The site on the archaeal osmotically inducible protein OsmC poses a mixed chemical problem: a binder must cover leucines and a tyrosine while accommodating the lysines, arginines and acidic residues around them. Here a 66-residue minibinder meets it mainly with its second and third helices. All structures and binding effects below are computed, not measured.

Target: MFGRVEWKGESKVDCFNEAGDCIEIDWDNGPTPVQIVLQMIGACSLADIQTGLKDREISRIYIELSGQRKTEAPKVFTAIEMNYFIEGDAPKRLARKLVEKSHEKYCTVSNMFKSTVDISSNVFVNGETC

Starting binder: LEELVRRIRAAEGQEMYRIIIGAGAEVAGEEDQLETIDRIADARSREENIQVLRDMMARAEEKRNQ

Modelled complex:
């Protein structure tokens, strides 16, 4: 796997994959590197959820993430809460199972953190807890 | 089916998982999807995961013919 990260002046950075796709970072004004790390845990897991629901009538899938960090530098994450929200025709048992297995085993990004970060999840289908 | 098997032989980890659960989402009902997810989690080899896929697809075919 290859990547290129390039300073663009002031606090701005461009991040490229091998294909040349770009993510824009600004360490002063956002999105910051730590913000992106948090968000990518959600992006990785969401793919598993959508794939398991893909022939159902689903109108929204989103994840709200909140992270606790140490108060002293380096301010690493100590805990992350992931709240999954699914709107549409998703069975609660299936939604819960998909999130559970993604979180436990298959999401590469979240599993990189699990030895040092307490990661928890809650699943809501049409506003109801699963 | 044999195209999905070929893809699984070339894939690992999360990609292999998504191939199988994606196939299940297209052809299987809720209970069969739940069973497939449990069986994949317990599988210890690529060949066991391929067998999970084959069983799921055969069961879905049986139900379509009823």
């Amino acid at each position: 796997m290859f990547g290129r990260v390039e300073w663009k002046g002031e606090s701005k950075v461009d991040c490229f994959n091998e294909a040349g796709d770009c993510i824009e970072i600004d360490w002063d004004n956002g999105p910051t590197p730590v913000q992106i790390v948090l968000q990518m845990i959600g992006a990785c897991s969401l793919a598993d959820i959508q794939t398991g629901l893909k022939d159902r009538e689903i109108s929204r899938i989103y994840i709200e993430l909140s992270g606790q960090r140490k108060t002293e530098a380096p301010k690493v994450f100590t805990a992350i809460e992931m709240n999954y929200f699914i709107e549409g025709d998703a069975p609660k048992r299936l939604a819960r199972k998909l999130v559970e297995k993604s979180h436990e085993k298959y999401c590469t990004v979240s599993n990189m953190f699990k030895s040092t970060v307490d990661i928890s999840s809650n699943v809501f289908v049409n506003g109801e807890t699963c | 089916l044999e195209e999905l098997v070929r893809r699984i032989r070339a894939a690992e980890g999360q990609e292999m998982y998504r191939i199988i659960i994606g196939a299940g989402a297209e052809v299987a009902g809720e209970e069969d999807q739940l069973e497939t997810i449990d069986r994949i989690a317990d599988a210890r080899s690529r060949e066991e995961n391929i067998q999970v896929l084959r069983d799921m697809m055969a069961r879905a075919e049986e139900k379509r013919n009823q």

Every mutation is in the binder. Each mutant is built from the best design so far and compared with it.

What does Q14N+L34F do? Binder Gln14 hydrogen-bonds to the target's Asp48 and Cys44 backbone, while Leu34 rests against target Arg93, Leu94 and Lys97. Predicted affinity falls. The mutant has no reliable pose, so neither the shorter amide nor the bulkier ring can be singled out.

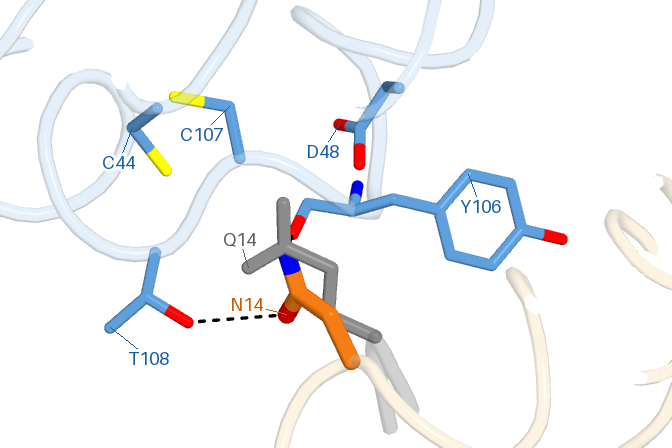
Q14N near target Cys44, Asp48 and Tyr106, with the old side chain gray, the new one orange and target residues blue. Only one of the repeated predictions is pictured each time, with dashes for its possible hydrogen bonds; some don't hold up in repeat predictions, and the text doesn't count them.

How does E31M+L34R fare? Binder Glu31 forms a salt bridge with target Arg93, which Leu34 also touches. This is a much poorer predicted binder, and its placement is uncertain. Removing an acid and adding a base beside target Arg93 and Lys97 plausibly turns attraction into repulsion.

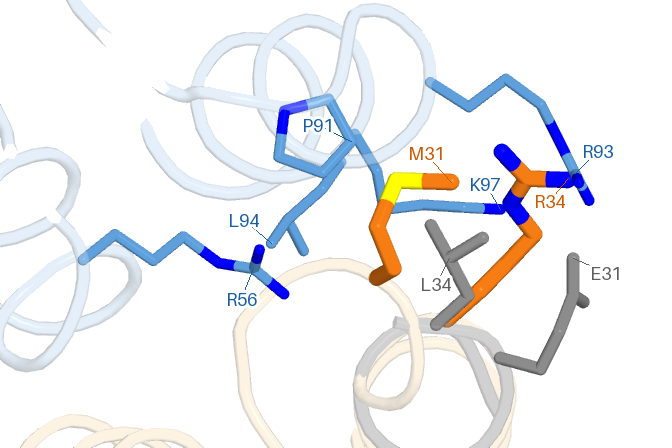
E31M+L34R overlaid on the earlier pose, near target Arg93, Leu94 and Lys97.

What about I40L+S45T? Binder Ile40 only grazes target Lys105 and Tyr106, and Ser45 has no lasting contact. The pair is predicted to be helpful and is carried forward. Leu40 makes backbone hydrogen bonds to both target residues, binder Ala43 gains one to Lys105, and Thr45 stays uninvolved. Leucine may seat the helix end better, though neither mutation is tested alone.

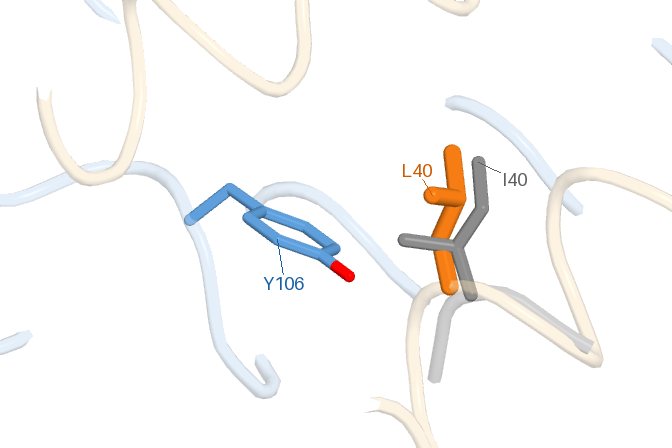
I40L beside target Tyr106.

Does I37L make a difference? Binder Ile37 lies against target Lys97, Leu98 and Lys101. Predicted affinity rises, and the mutation is kept. Leu37 trades Lys101 for target Tyr106, adding a backbone hydrogen bond there. Binder Ile21 and Leu40 also pack against that tyrosine, and Asp38 pairs with target Lys101, although the second helix loses packing on target Asp48. Branching one carbon farther from the backbone seems to let the binder close around the ring.

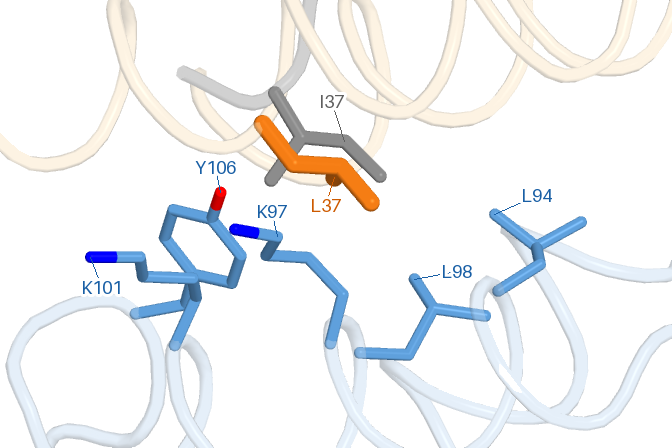
I37L among target Leu94, Lys97, Leu98, Lys101 and Tyr106.

What follows from Y17I+E30D? Binder Tyr17 now covers target Lys105 and Tyr106, and Glu30 touches target Pro91. The result is a poorer predicted binder. Ile17 retains only Tyr106, while Asp30 exchanges Pro91 for a salt bridge with target Arg56. The new charge pair may not repay the packing lost by two smaller side chains.

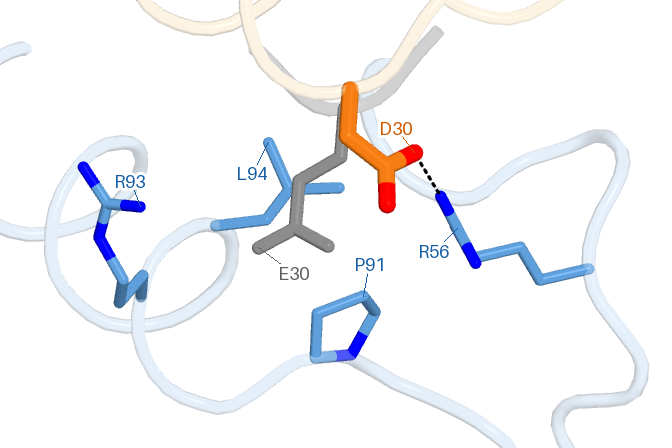
E30D near target Arg56 and Pro91.

How does the interface respond to E31R+D38N? Binder Glu31 pairs with target Arg93, and Asp38 with target Lys97 and Lys101. Predicted affinity falls sharply. Arg31 finds no steady partner, and Asn38 merely brushes the lysines. This positive stretch of the target probably needs negative charge opposite it.

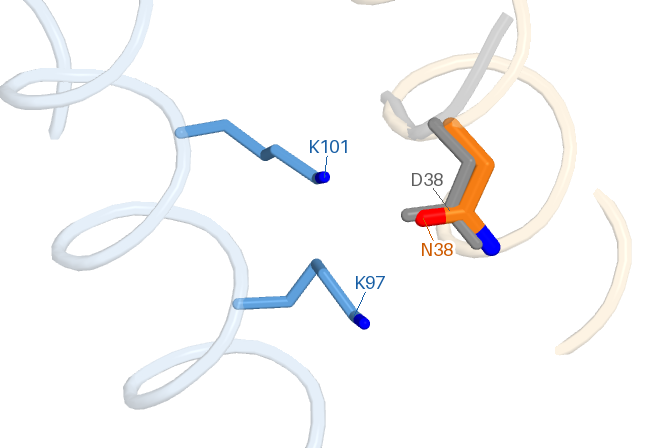
D38N facing target Lys97 and Lys101.

What happens with L34H+L37V? Together the two binder leucines cover target Arg93, Leu94, Lys97, Leu98 and Tyr106. The pair is predicted to be very harmful, and no dependable pose emerges. A polar ring and a shorter side chain could each weaken this nonpolar center.

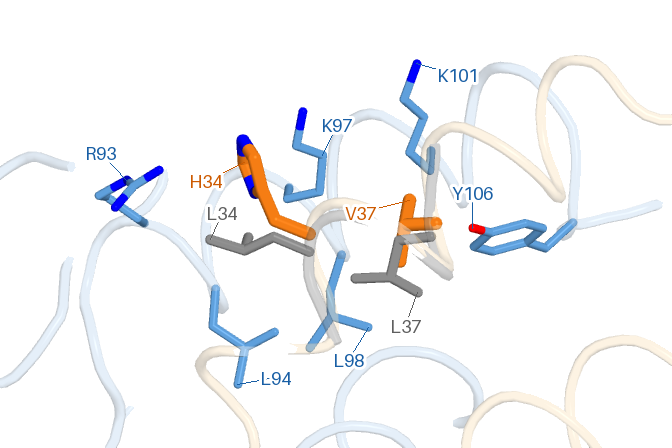
L34H+L37V overlaid on the earlier pose, near target Leu94, Lys97, Leu98 and Tyr106.

What does L34F do alone? Binder Leu34 sits against target Arg93, Leu94 and Lys97. Predicted affinity falls. Phe34 keeps the two basic residues but loses Leu94, and binder Asp38 stops packing on Lys97. The flat ring apparently fits less snugly, so being hydrophobic is not enough.

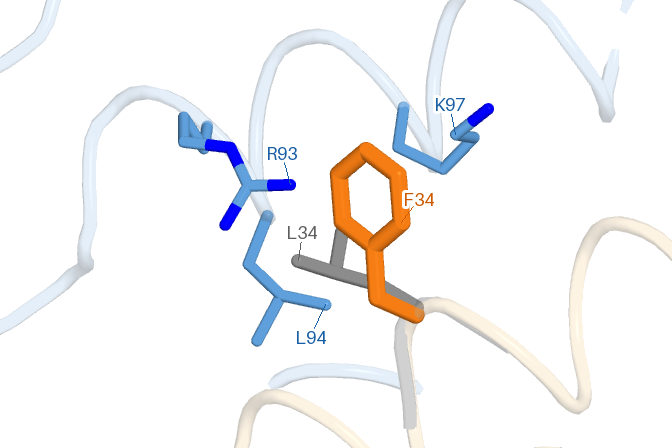
L34F beside target Arg93, Leu94 and Lys97.

And L34Q+D38N? Both original binder residues touch target Lys97, with Leu34 also reaching Leu94 and Asp38 pairing with Lys101. The mutant is a far poorer predicted binder, with no trustworthy pose. Two neutral amides likely sacrifice nonpolar packing and charge attraction together.

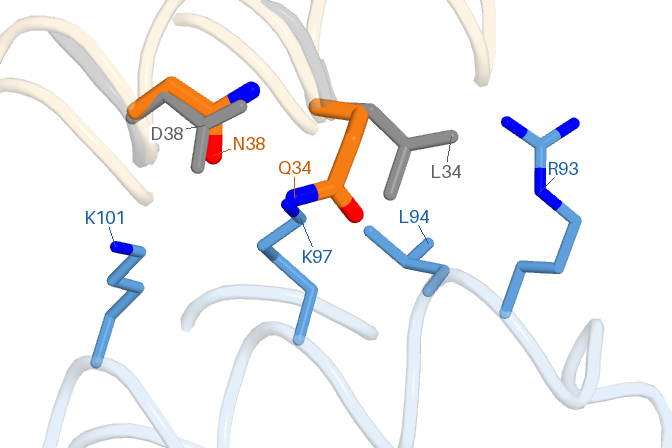
L34Q+D38N overlaid on the earlier pose, near target Arg93, Leu94, Lys97 and Lys101.

Where does E30D+L37I lead? Binder Glu30 touches target Pro91, and Leu37 reaches target Lys97, Leu98 and Tyr106. Predicted affinity drops steeply. Asp30 keeps Pro91 and pairs with target Arg56, but Ile37 returns to target Lys101, and binder positions 21, 37 and 40 lose their packing on Tyr106. Undoing I37L is a likely cause, although Asp30 may contribute.

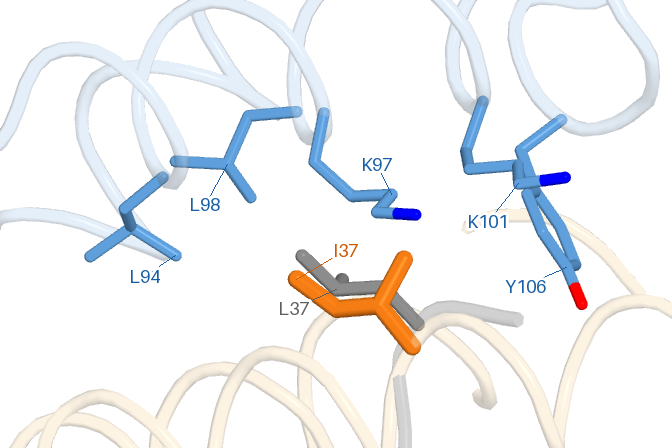
L37I near target Lys97, Leu98, Lys101 and Tyr106.

What is the effect of E26D+D42S? Binder Glu26 packs and pairs with target Lys54, while Asp42 sits near the like-charged target Glu104. The combination is predicted to be harmful. Ser42 removes that repulsion and grazes target Lys105. Asp26 keeps the salt bridge but loses its packing and lies close to target Asp55, so one repulsion may simply replace another.

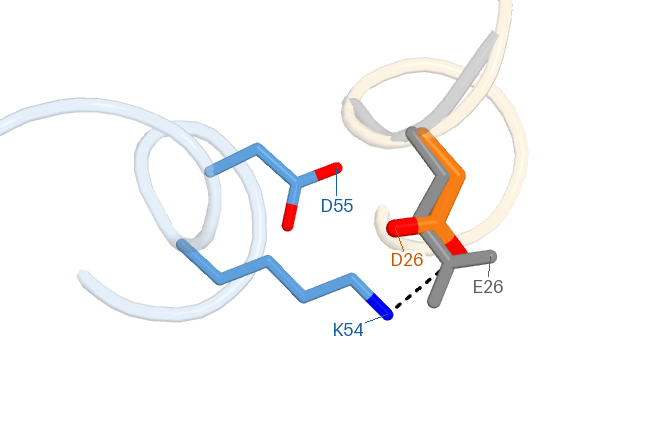
E26D beside target Lys54 and Asp55.

How does Y17W+A43E compare? Binder Tyr17 lies on target Lys105 and Tyr106, and the Ala43 backbone hydrogen-bonds to Lys105. It is a much poorer predicted binder. Trp17 touches only Tyr106, Glu43 makes no stable contact, and binder Leu37 loses its backbone bond to Tyr106. Either larger side chain might disturb the fit around this target loop.

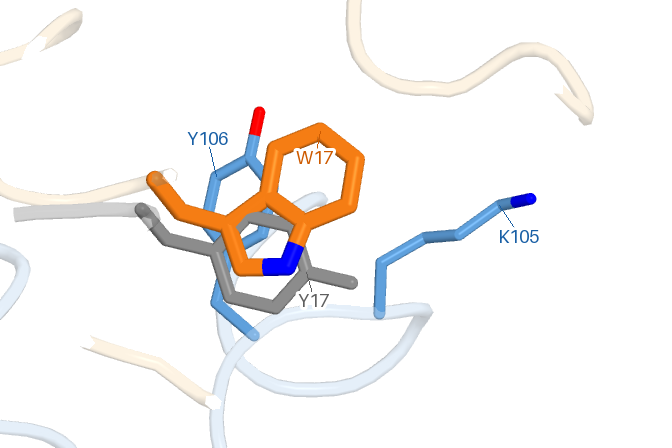
Y17W near target Lys105 and Tyr106.

What comes of Q14W+E30Y? Binder Gln14 bonds to the target's Cys44 backbone and Asp48 and touches Tyr106, while Glu30 meets target Pro91. Predicted affinity falls a long way. Trp14 only skims target Tyr106 and Thr108, and Tyr30 still touches just Pro91. The rings appear to give up polar interactions without gaining useful packing.

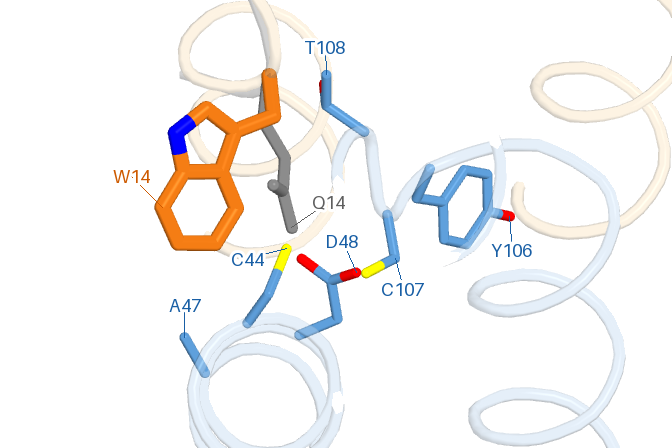
Q14W near target Cys44, Asp48, Tyr106 and Thr108.

How about Y17R+Q33R? Binder Tyr17 packs against target Lys105 and Tyr106; Gln33 bonds to the target's Gly52 backbone and touches Leu94. The pair is predicted to be severely harmful, and the pose is unresolved. The arginines may be repelled by target Lys105 and Arg56.

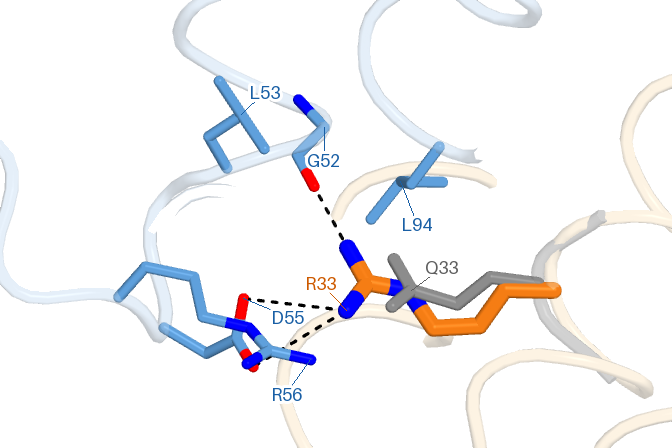
Q33R near target Gly52, Arg56 and Leu94.

Does E12D matter? Binder Glu12 lies in a loop with no persistent target contact. Predicted affinity falls. Asp12 has no such contact either, yet binder Ile21 and Leu37 leave target Tyr106 as the second helix gains contacts with target Asp48. The loop may influence helix placement, but no direct contact explains the result.

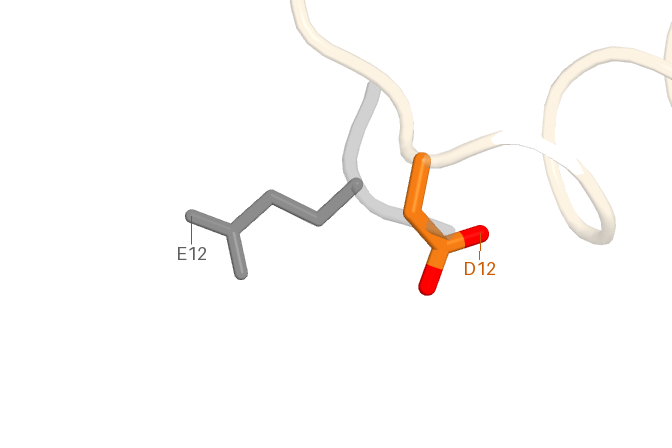
E12D, with no target residue close enough to show.

What does E30N change? Binder Glu30 rests on target Pro91. The mutant is a poorer predicted binder. Asn30 keeps that contact, so packing offers no explanation. Losing a negative charge near target Arg56 and Arg93 may be the cost.

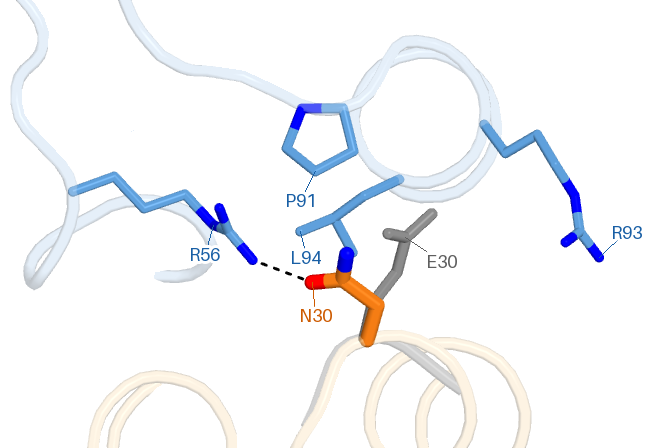
E30N near target Arg56, Pro91 and Arg93.

What results from L1P+Q14E? Binder Leu1 has no steady contact, while Gln14 bonds to the target's Cys44 backbone and Asp48 and touches Tyr106. Predicted affinity rises, and both mutations are retained. Glu14 switches to packing and hydrogen bonding with target Thr108, and binder Arg18 gains a salt bridge with Asp48. The new acid may turn away from Asp48 and leave it to the arginine. Pro1 makes no lasting contact, but its contribution is not isolated.

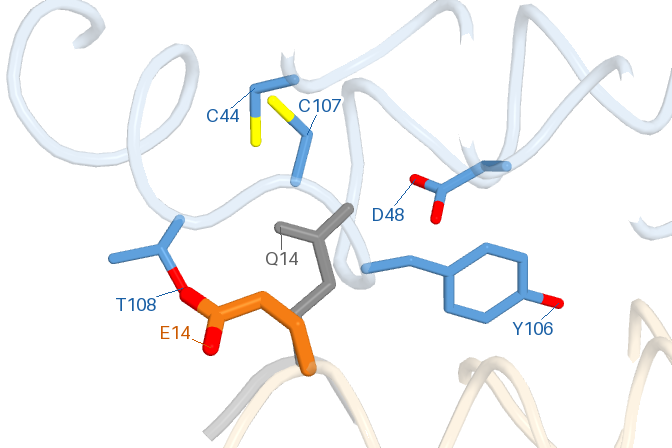
Q14E near target Cys44, Asp48, Tyr106 and Thr108.

What does Q33I+L40W bring? Binder Gln33 bonds to the target's Gly52 backbone and touches Leu94, and Leu40 packs against target Tyr106. This is a far poorer predicted binder, whose position cannot be established. Isoleucine's side chain cannot make that hydrogen bond, and tryptophan may crowd the tyrosine.

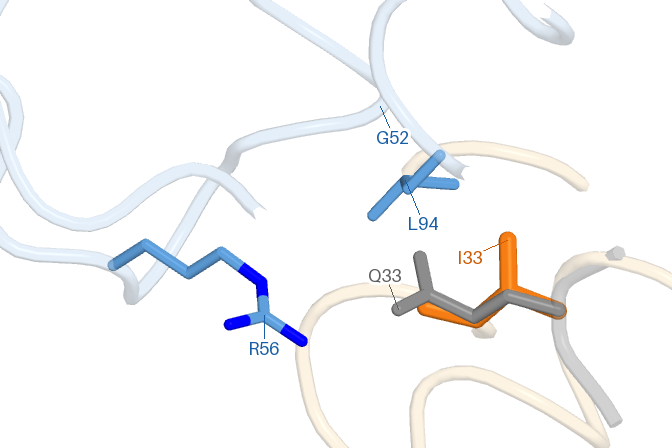
Q33I near target Gly52, Arg56 and Leu94.

The best design overall carries L1P+Q14E+I37L+I40L+S45T. It is a far better predicted binder than the starting design, and its interface is modelled with confidence.

Final binder: PEELVRRIRAAEGEEMYRIIIGAGAEVAGEEDQLETLDRLADARTREENIQVLRDMMARAEEKRNQ

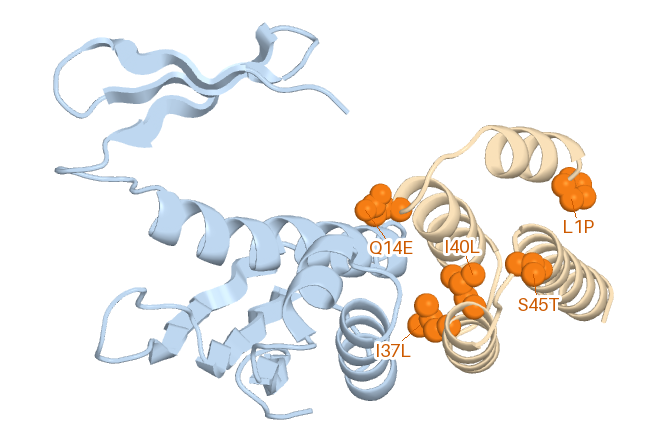
The final complex, with the target pale blue, the binder pale orange and side chains that differ from the start as orange spheres.

For this target, the predictions favor a closely fitted nonpolar center. Leucines at binder positions 34 and 37 cover target Leu94 and Leu98, and each beats an alternative in a single-mutation comparison. Binder Tyr17, Ile21, Leu37 and Leu40 gather around target Tyr106, while the backbone at 41 and 43 bonds to target Lys105.

Around that center, they favor complementary polar groups: binder Glu26 opposite target Lys54, Glu31 opposite Arg93, Asp38 opposite Lys97 and Lys101, and Arg18 opposite Asp48. Binder Glu14 and Gln33 supply hydrogen bonds to target Thr108 and the Gly52 backbone. Glutamate is also preferred to asparagine at binder position 30, and to aspartate at loop position 12.

The predictions argue against phenylalanine at binder position 34 and isoleucine at 37. With less certainty, because those mutations come in pairs, they also discourage polar groups in the center, tryptophan around target Tyr106, and added positive charge or lost acids opposite the target's lysines and arginines.